Shaping a nanobody against a Bacillus group-specific protein

A leucine in a helix of the target, a group-specific protein from Bacillus, is the site's most distinctive residue, with several side chains of the starting nanobody gathered around it. All structures and effects on binding here are computed estimates that no experiment has checked.

Target sequence: MIRLMFDNIQVAHQEGAIKNCSLVLEKDVNDFFIPKDLFRNGSTKISKKDLLEWIGCRIFPEHRVDCDKLLKQLDLNKYDPLEIAKKTKVCLVEDAWWLTFSEKDNFRNDTLRGKLGFEEWSNKL

Starting nanobody: DVQLQESGGGLVQAGGSLRLSCAASGSIPGFDLKGWWRQAPGKEREFVARINNRGDIKLADSVKGRFTISIDSAENTLALQMNRLKPEDTAVYYCFAVLVQVYWGQGTQVTVSS

This is the structural model for those sequences.
């Protein structure tokens, strides 16, 4: 089950099977933690297409000259956005939004942002 | 694999200056994020400064106005200019860089005597 997180706060969850899933916003989430480039115009549910587009903006692009080297570092042999997302957790280093793909996924241990330990939003958590 | 190497550490009197450099086996401008952390003996590591691939800079409050982070694209180095050094700045300084992983340098000792 996919969950959208900000640090340790759950923002949204997967509804439906992965093939045709949607992402549904949690009730009463602080507006600061809602990614407005994904949940646009007050929407509370987004399609798999919208999720994949958002993932694409948060992973390295396929046309990058070192793409094959980056894939190898992730133990991947072809460019597949969902498989890259499972490895990187879709986490940028400059914010704390990420995706979990299992109950064992952990912000501090499994994301670049969490491993660095920047504390810019610790007082809002 | 990416290799990072710091240089420029040493002993300096309070009020003095040092310039740290970080050389990389990969292109420094190409990293999504790069910067400096430090760790004093018996303390947790502390963020110092970072710069992203768009040139946006963040500094820790404790070093604002005294430290400057920059990239020398021609030399392929990341620099930390440290002015008006205080004994509290004494630490091992680590360069870091980010792509799909976090890469760390070996560290360089900075000691500020009173």
């Amino acid at each position: 089950m996919i969950r959208l997180m900000f640090d340790n706060i759950q923002v949204a969850h997967q509804e439906g099977a992965i093939k045709n899933c949607s992402l549904v916003l949690e009730k009463d989430v602080n507006d600061f933690f809602i990614p407005k480039d994904l949940f646009r115009n007050g929407s509370t549910k987004i399609s798999k297409k919208d999720l994949l587009e958002w993932i694409g903006c948060r992973i390295f692009p396929e046309h990058r000259v070192d793409c094959d080297k980056l894939l190898k570092q992730l133990d991947l042999n072809k460019y597949d956005p969902l498989e890259i997302a499972k490895k990187t957790k879709v986490c940028l280093v400059e914010d704390a939004w990420w995706l979990t793909f299992s109950e064992k996924d952990n912000f501090r241990n499994d994301t670049l942002r969490g491993k660095l330990g920047f504390e810019e939003w610790s007082n809002k958590l | 694999d990416v290799q990072l190497q710091e240089s420029g550490g040493g002993l300096v009197q309070a009020g003095g200056s040092l310039r740290l450099s970080c050389a990389a086996s990969g292109s420094i401008p190409g990293f999504d994020l790069k910067g400096w952390w430090r760790q004093a003996p018996g303390k947790e590591r502390e963020f110092v400064a970072r710069i992203n691939n768009r040139g946006d800079i963040k500094l820790a409050d404790s070093v604002k106005g005294r430290f400057t982070i920059s990239i020398d694209s021609a030399e392929n180095t990341l620099a930390l200019q440290m002015n008006r050094l205080k004994p509290e700045d004494t630490a091992v300084y680590y360069c870091f860089a980010v792509l799909v992983q976090v890469y760390w340098g070996q560290g360089t000792q900075v000691t500020v005597s009173s």

Numbering runs sequentially along each chain, without an antibody scheme. That leucine is the target's Leu116, close to Phe118 in the following loop. Every substitution is made in the nanobody, in its framework or its binding loops (CDRs), and each mutant is compared with the working design, the best so far.

What does valine in place of Phe96 in CDR3 do?

Result: It is predicted to be tolerated, with no clear gain, so the working design stays. The ring rested on the target's Leu116, which valine hardly reaches. A new hydrogen bond from the nanobody's Trp37 to that residue's backbone may help offset the loss.

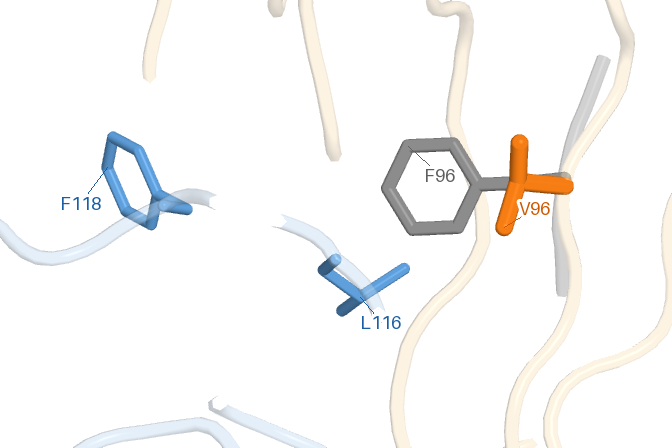
Valine in place of Phe96 (old side chain gray, new orange), with target Leu116 and Phe118 in blue. Each close-up shows one of several predicted models, with close polar atoms joined by dashes; some don't hold up in repeat predictions, and the text doesn't count them.

How does glutamine in place of Leu33 in CDR1 fare?

Result: It is predicted to impair binding. Leucine lay against the target's Val93 and Phe118, and a polar amide probably suits that greasy surface poorly, though the mutant has no reliable pose to confirm it.

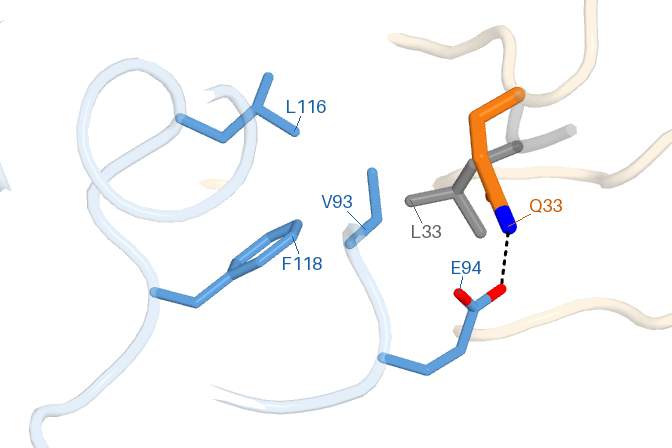
Glutamine in place of Leu33, with target Val93 and Phe118.

What about lysine in place of Arg50 (CDR2), with tryptophan for Leu99, alanine for Val100 and arginine for Val102 (CDR3)?

Result: The mutant comes out far behind in the prediction. Its placement is uncertain, but alanine would underfill Val100's niche among the target's Phe60, Leu70, Gln73 and Leu74, and arginine would bring charge to its Leu116.

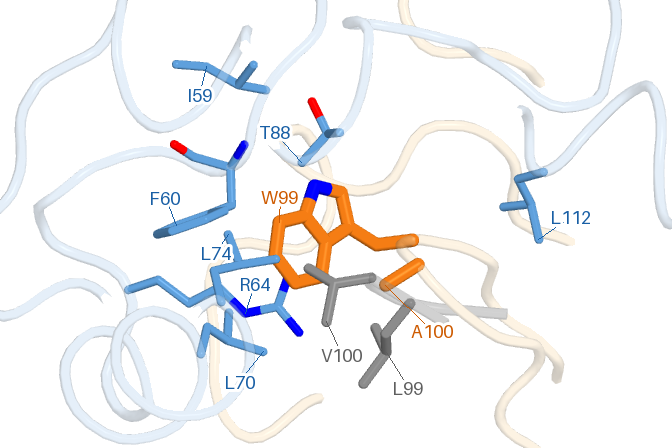
Alanine for Val100 and tryptophan for Leu99, with target Phe60, Leu70 and Leu74.

What follows from lysine in place of Arg50, threonine for Val98, proline for Leu99 and isoleucine for Val100?

Result: The predicted effect is strongly negative, with no trustworthy pose. Leu99 touched the target's Leu70, and proline may distort this stretch of CDR3, but no substitution is tested alone.

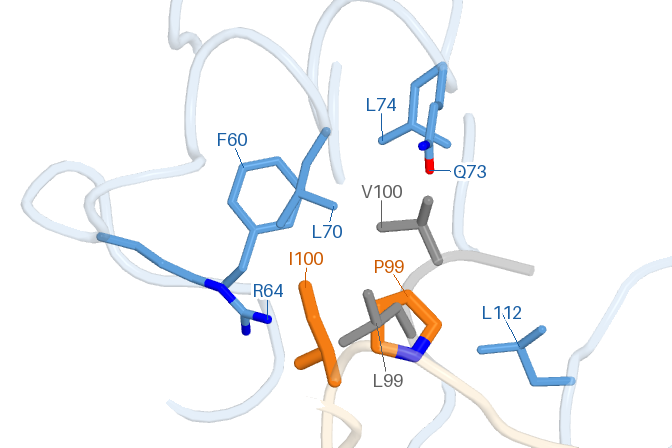
Isoleucine for Val100 and proline for Leu99, overlaid on the earlier pose, with target Phe60 and Leu70.

How about leucine in place of Arg50, tyrosine for Lys58, methionine for Val100 and tryptophan for Val102?

Result: This is a much poorer predicted binder. Arg50 and Lys58 in CDR2 formed salt bridges to the target's Glu120, which neutral replacements cannot make. Crowding in CDR3 is also possible, since the new arrangement is unresolved.

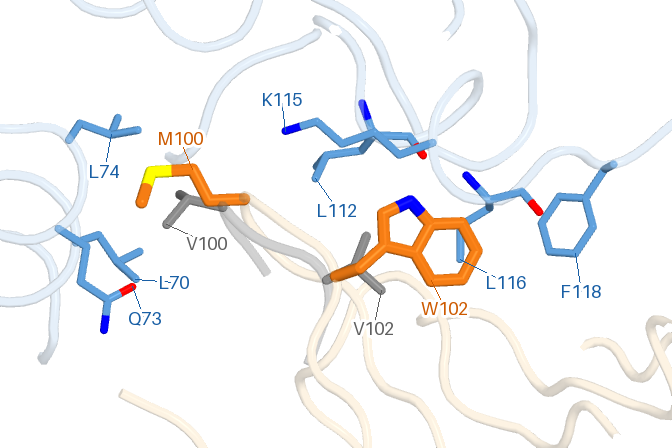
Methionine for Val100 and tryptophan for Val102, overlaid on the earlier pose, with target Leu70 and Leu116.

What happens with threonine in place of Asp32 (CDR1), leucine for Val98, tyrosine for Gln101 and arginine for Tyr103 (CDR3)?

Result: The set is predicted to be very damaging, and no dependable complex emerges. Val98 fitted against the target's Val93 and Leu112, and Tyr103 hydrogen-bonded to its Gln73. Either contact could be upset.

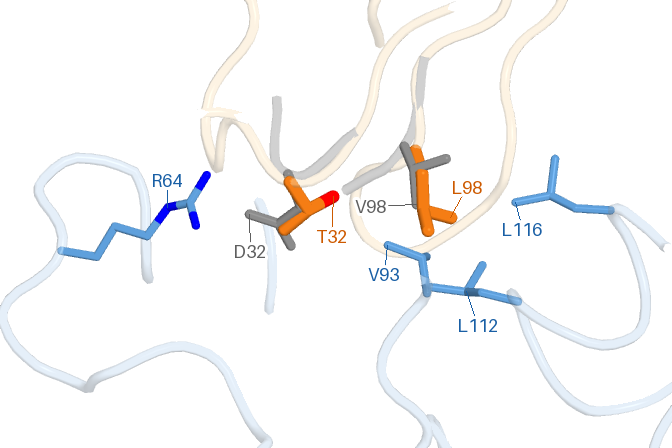
Leucine for Val98 and threonine for Asp32, overlaid on the earlier pose, with target Arg64, Val93 and Leu112.

How does tyrosine in place of Lys58 do alongside isoleucine for Val98?

Result: The pair comes out behind in the prediction. Tyrosine gives up the charge that met the target's Glu120, and isoleucine adds bulk near its Leu112. An uncertain pose leaves the cause open.

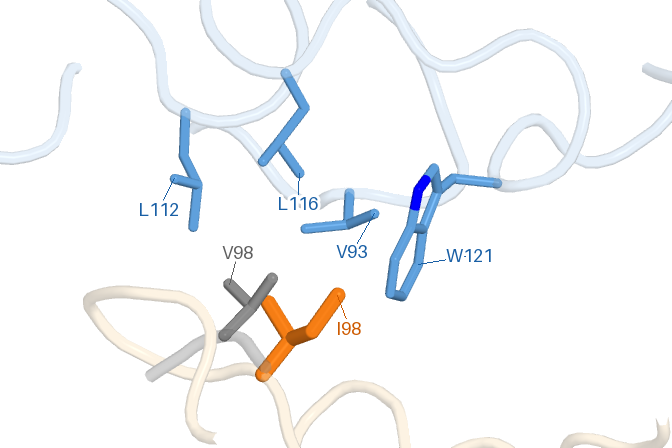
Isoleucine in place of Val98, with target Val93, Leu112 and Leu116.

What about tryptophan in place of Gly30 (CDR1) and lysine for Val100?

Result: They are predicted to impair binding severely. Gly30 only grazed the target's Arg64. The model cannot place this mutant confidently, but a charge in Val100's largely hydrophobic niche is a plausible cost.

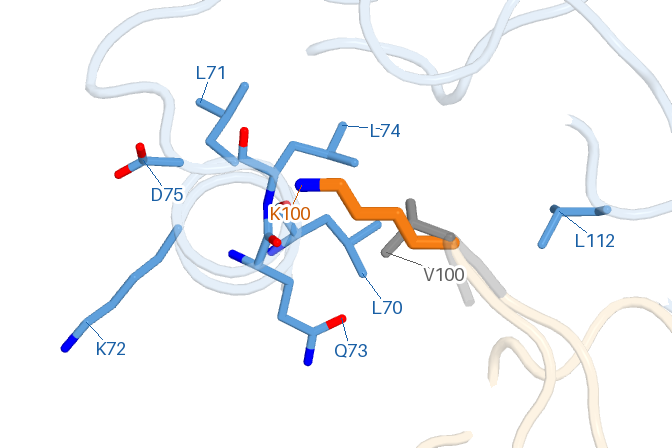
Lysine in place of Val100, overlaid on the earlier pose, with target Leu70, Gln73 and Leu74.

What do valine in place of Leu33 and tryptophan for Leu99 do?

Result: The prediction puts them far behind, without a settled pose. Valine may fall short of the target's Val93 and Phe118, while tryptophan may be too bulky beside its Leu70.

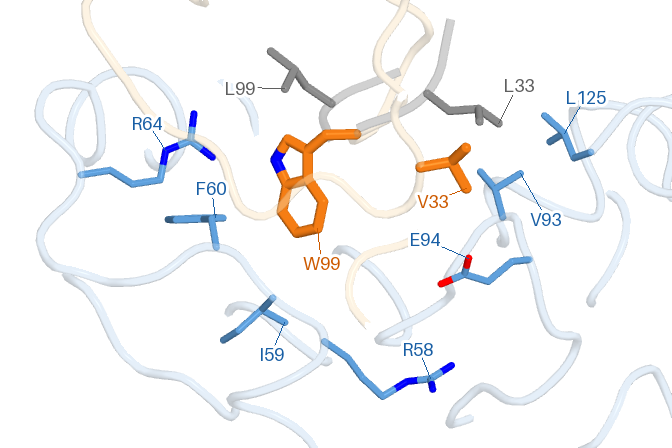
Tryptophan for Leu99 and valine for Leu33, with target Phe60, Arg64 and Val93.

What follows from alanine in place of Pro29 (CDR1), phenylalanine for Lys58, threonine for Val98 and asparagine for Gln101?

Result: The predicted effect is positive, and this becomes the working design. Threonine, about valine's size, keeps contact with the target's Leu112 and trades its Val93 for Leu116. The nanobody's Val102 now reaches Leu112 too. Ala29 and Phe58 make no lasting contact, and Asn101 stays peripheral. Closer CDR3 packing may outweigh the lost Lys58 salt bridge, though the credit belongs to the set.

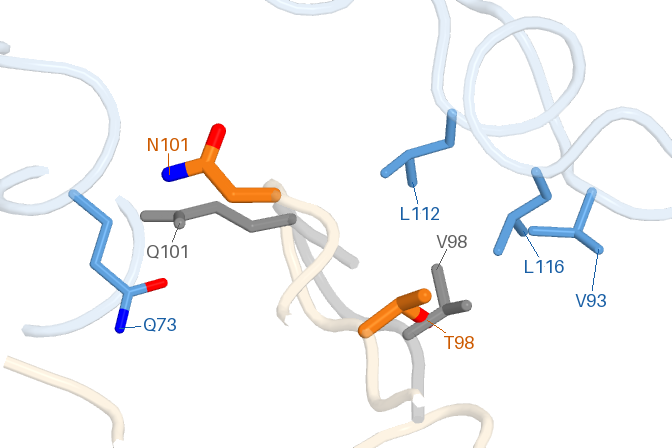
Threonine for Val98 and asparagine for Gln101, with target Gln73, Leu112 and Leu116.

How do phenylalanine in place of Leu33 and isoleucine for Phe96 fare?

Result: Predicted binding is about unchanged, and neither is kept. Phe33 adds the target's Leu116 to its contacts with Val93 and Phe118, while Ile96 loses Phe118 and only brushes Leu116. The changes may cancel.

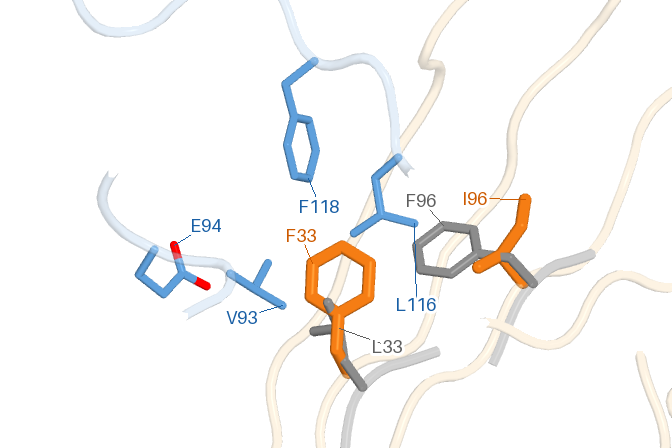
Phenylalanine for Leu33 and isoleucine for Phe96, with target Val93, Leu116 and Phe118.

What about tryptophan in place of Asp32 and leucine for Val100?

Result: This is a poorer predicted binder. In the working design, Asp32 forms a salt bridge with the target's Arg64. Tryptophan instead lies against its Ile59, Phe60 and Leu92, while leucine keeps valine's partners. The added packing may not repay the lost charge pair.

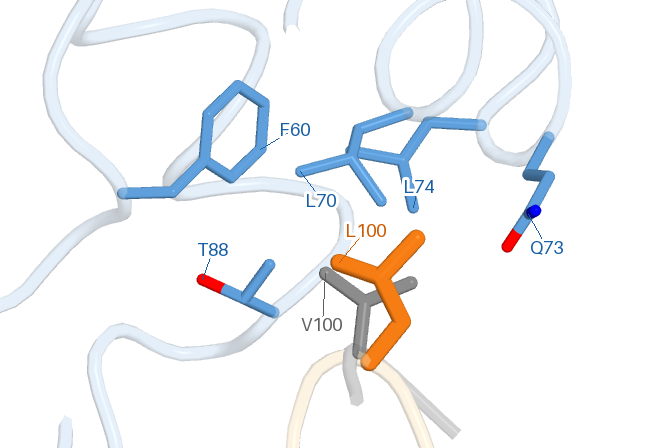
Leucine in place of Val100, with target Phe60, Leu70, Gln73 and Leu74.

What happens with tyrosine in place of Asp32 and isoleucine for Val100?

Result: The predicted effect is strongly negative, and the pose is doubtful. Removing the partner of the target's Arg64 again coincides with enlarging Val100, so their costs cannot be separated.

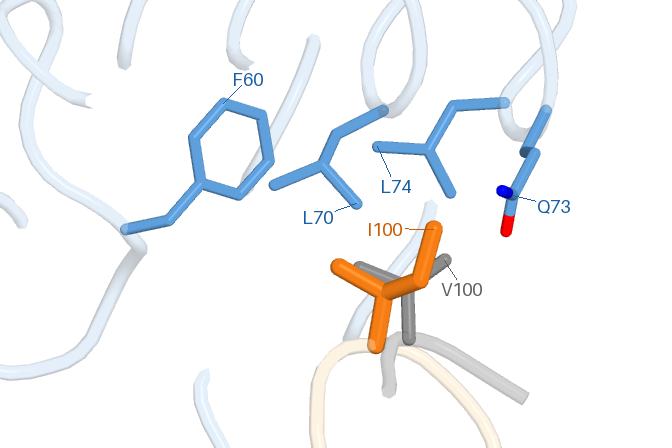
Isoleucine in place of Val100, with target Phe60, Leu70, Gln73 and Leu74.

How about valine in place of Asp32, methionine for Thr98, leucine for Val102 and asparagine for Tyr103?

Result: The combination is predicted to be highly damaging. No firm pose shows why, but valine cannot pair with the target's Arg64, and longer side chains may crowd its Leu112 and Leu116.

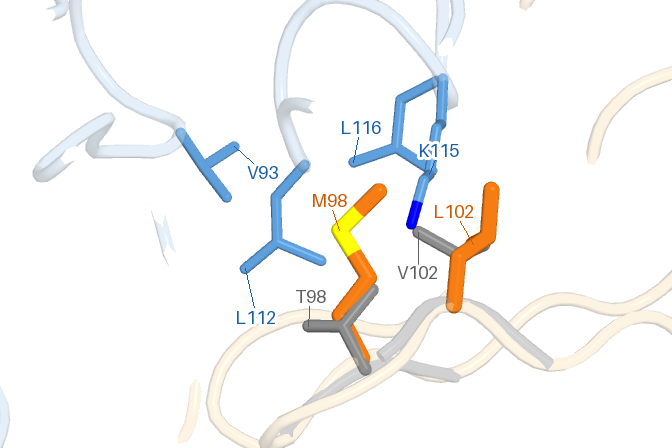
Leucine for Val102 and methionine for Thr98, overlaid on the earlier pose, with target Leu112 and Leu116.

What do glutamine in place of Arg50, asparagine for Phe58, tyrosine for Leu99 and leucine for Val100 do?

Result: They come out far behind in the prediction, with no convincing placement. Losing Arg50's hold on the target's Phe118 and Glu120 could contribute, as could extra bulk beside its Leu70.

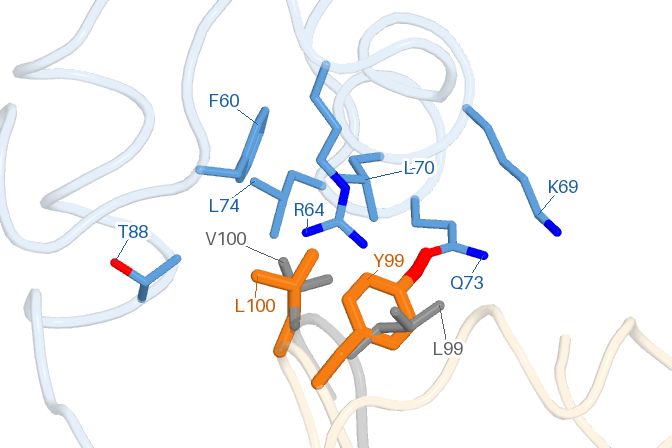
Leucine for Val100 and tyrosine for Leu99, with target Phe60 and Leu70.

What does valine in place of Phe96 do in the current working design?

Result: It is predicted to improve binding and is carried forward. Valine gives up the ring's packing on the target's Leu116 and Phe118, and the nanobody's Trp37 gains a hydrogen bond to the Leu116 backbone. Arg50 of the nanobody also no longer sits near the target's like-charged Arg113. The hydrogen bond appeared earlier without a gain, so the benefit seems to depend on the surrounding sequence.

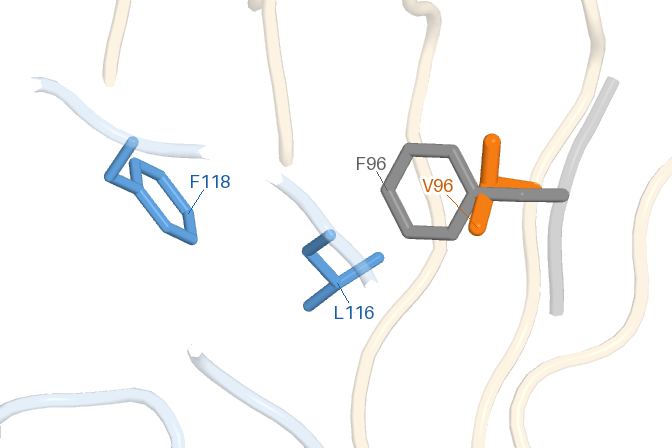
Valine in place of Phe96, with target Leu116 and Phe118.

How does serine in place of Arg50 fare?

Result: It is a poorer predicted binder. Arginine lay against the target's Phe118, whereas serine makes no stable contact, and the nanobody's Trp104 loses the target's Leu116. Reach probably matters here.

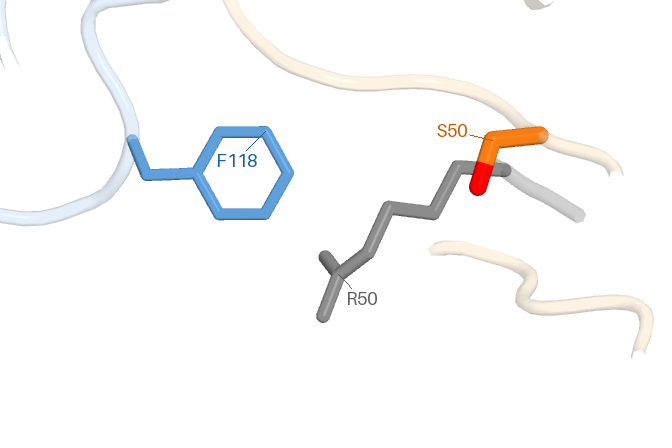
Serine in place of Arg50, with target Phe118.

What about asparagine in place of Tyr103?

Result: It is predicted to impair binding greatly. The hydrogen bond to the target's Gln73 disappears and the nanobody shifts, breaking its contacts from Asp32 to Arg64 and from Trp37 to the Leu116 backbone. The tyrosine may help hold the whole orientation.

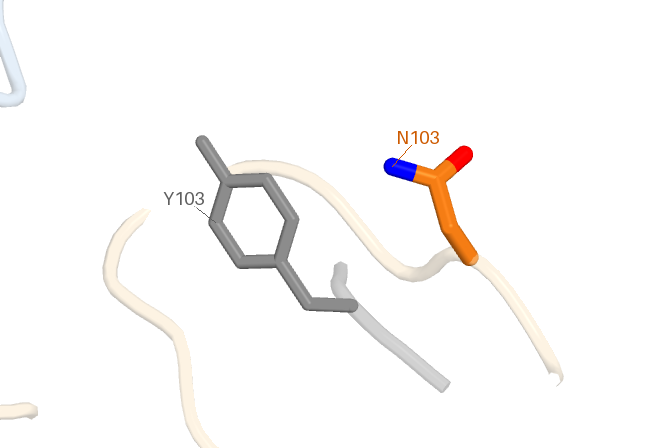
Asparagine in place of Tyr103, with the old binder overlaid on the new pose.

What follows from methionine in place of Leu33 and phenylalanine for Tyr103?

Result: The pair is predicted to be advantageous and is kept. Methionine contacts the target's Leu116 where leucine met Val93, and the nanobody's Arg50 and Phe58 engage the target's Glu94 through a salt bridge and packing, respectively. Phenylalanine cannot hydrogen-bond to the target's Gln73, suggesting that the ring matters more than the hydroxyl, though neither substitution is isolated.

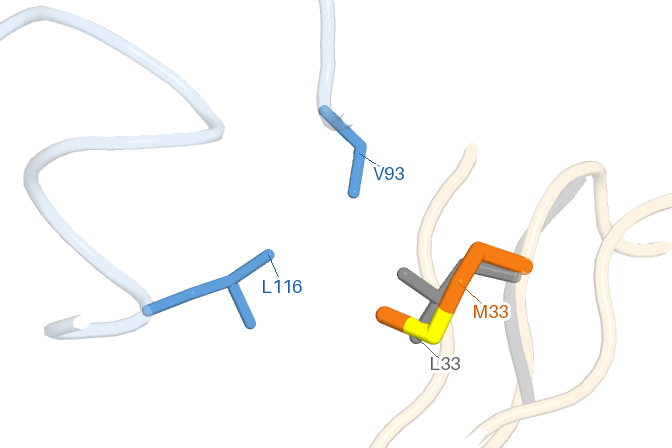
Methionine in place of Leu33, with target Val93 and Leu116.

This last mutant is the best overall, far ahead of the start in the prediction and with a confidently modeled interface. It carries Ala29, Met33, Phe58, Val96, Thr98, Asn101 and Phe103.

Final nanobody: DVQLQESGGGLVQAGGSLRLSCAASGSIAGFDMKGWWRQAPGKEREFVARINNRGDIFLADSVKGRFTISIDSAENTLALQMNRLKPEDTAVYYCVATLVNVFWGQGTQVTVSS

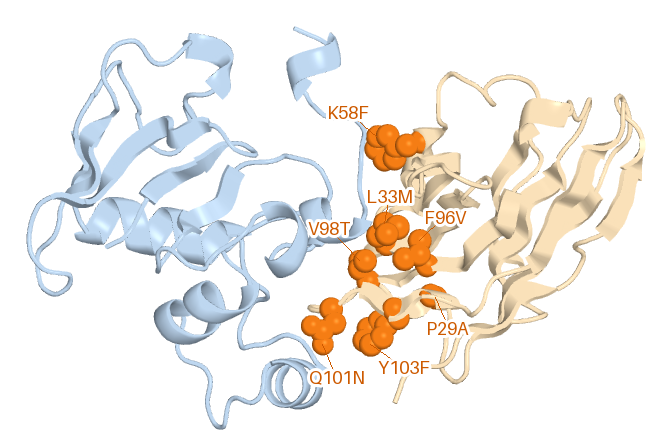
The final complex, target pale blue and nanobody pale orange, with side chains that differ from the start as orange spheres.

The predictions favor a closely fitted, mostly hydrophobic surface around the target's Leu112, Leu116 and Phe118, supplied by the nanobody's Met33, compact Thr98 and Val102, and framework Trp37, Phe47 and Trp104. Small Val96 suits this setting. Leu99 and Val100 cover the patch around the target's Leu70, and every mutant altering them falls behind, though always with other substitutions present.

They also favor an acidic Asp32 facing the target's Arg64, a long, basic Arg50 reaching its Glu94 and Phe118, and an aromatic ring at nanobody position 103. Substitutions to avoid are glutamine at 33, serine at 50 and asparagine at 103 and, less certainly, added bulk or charge where CDR3 already fits.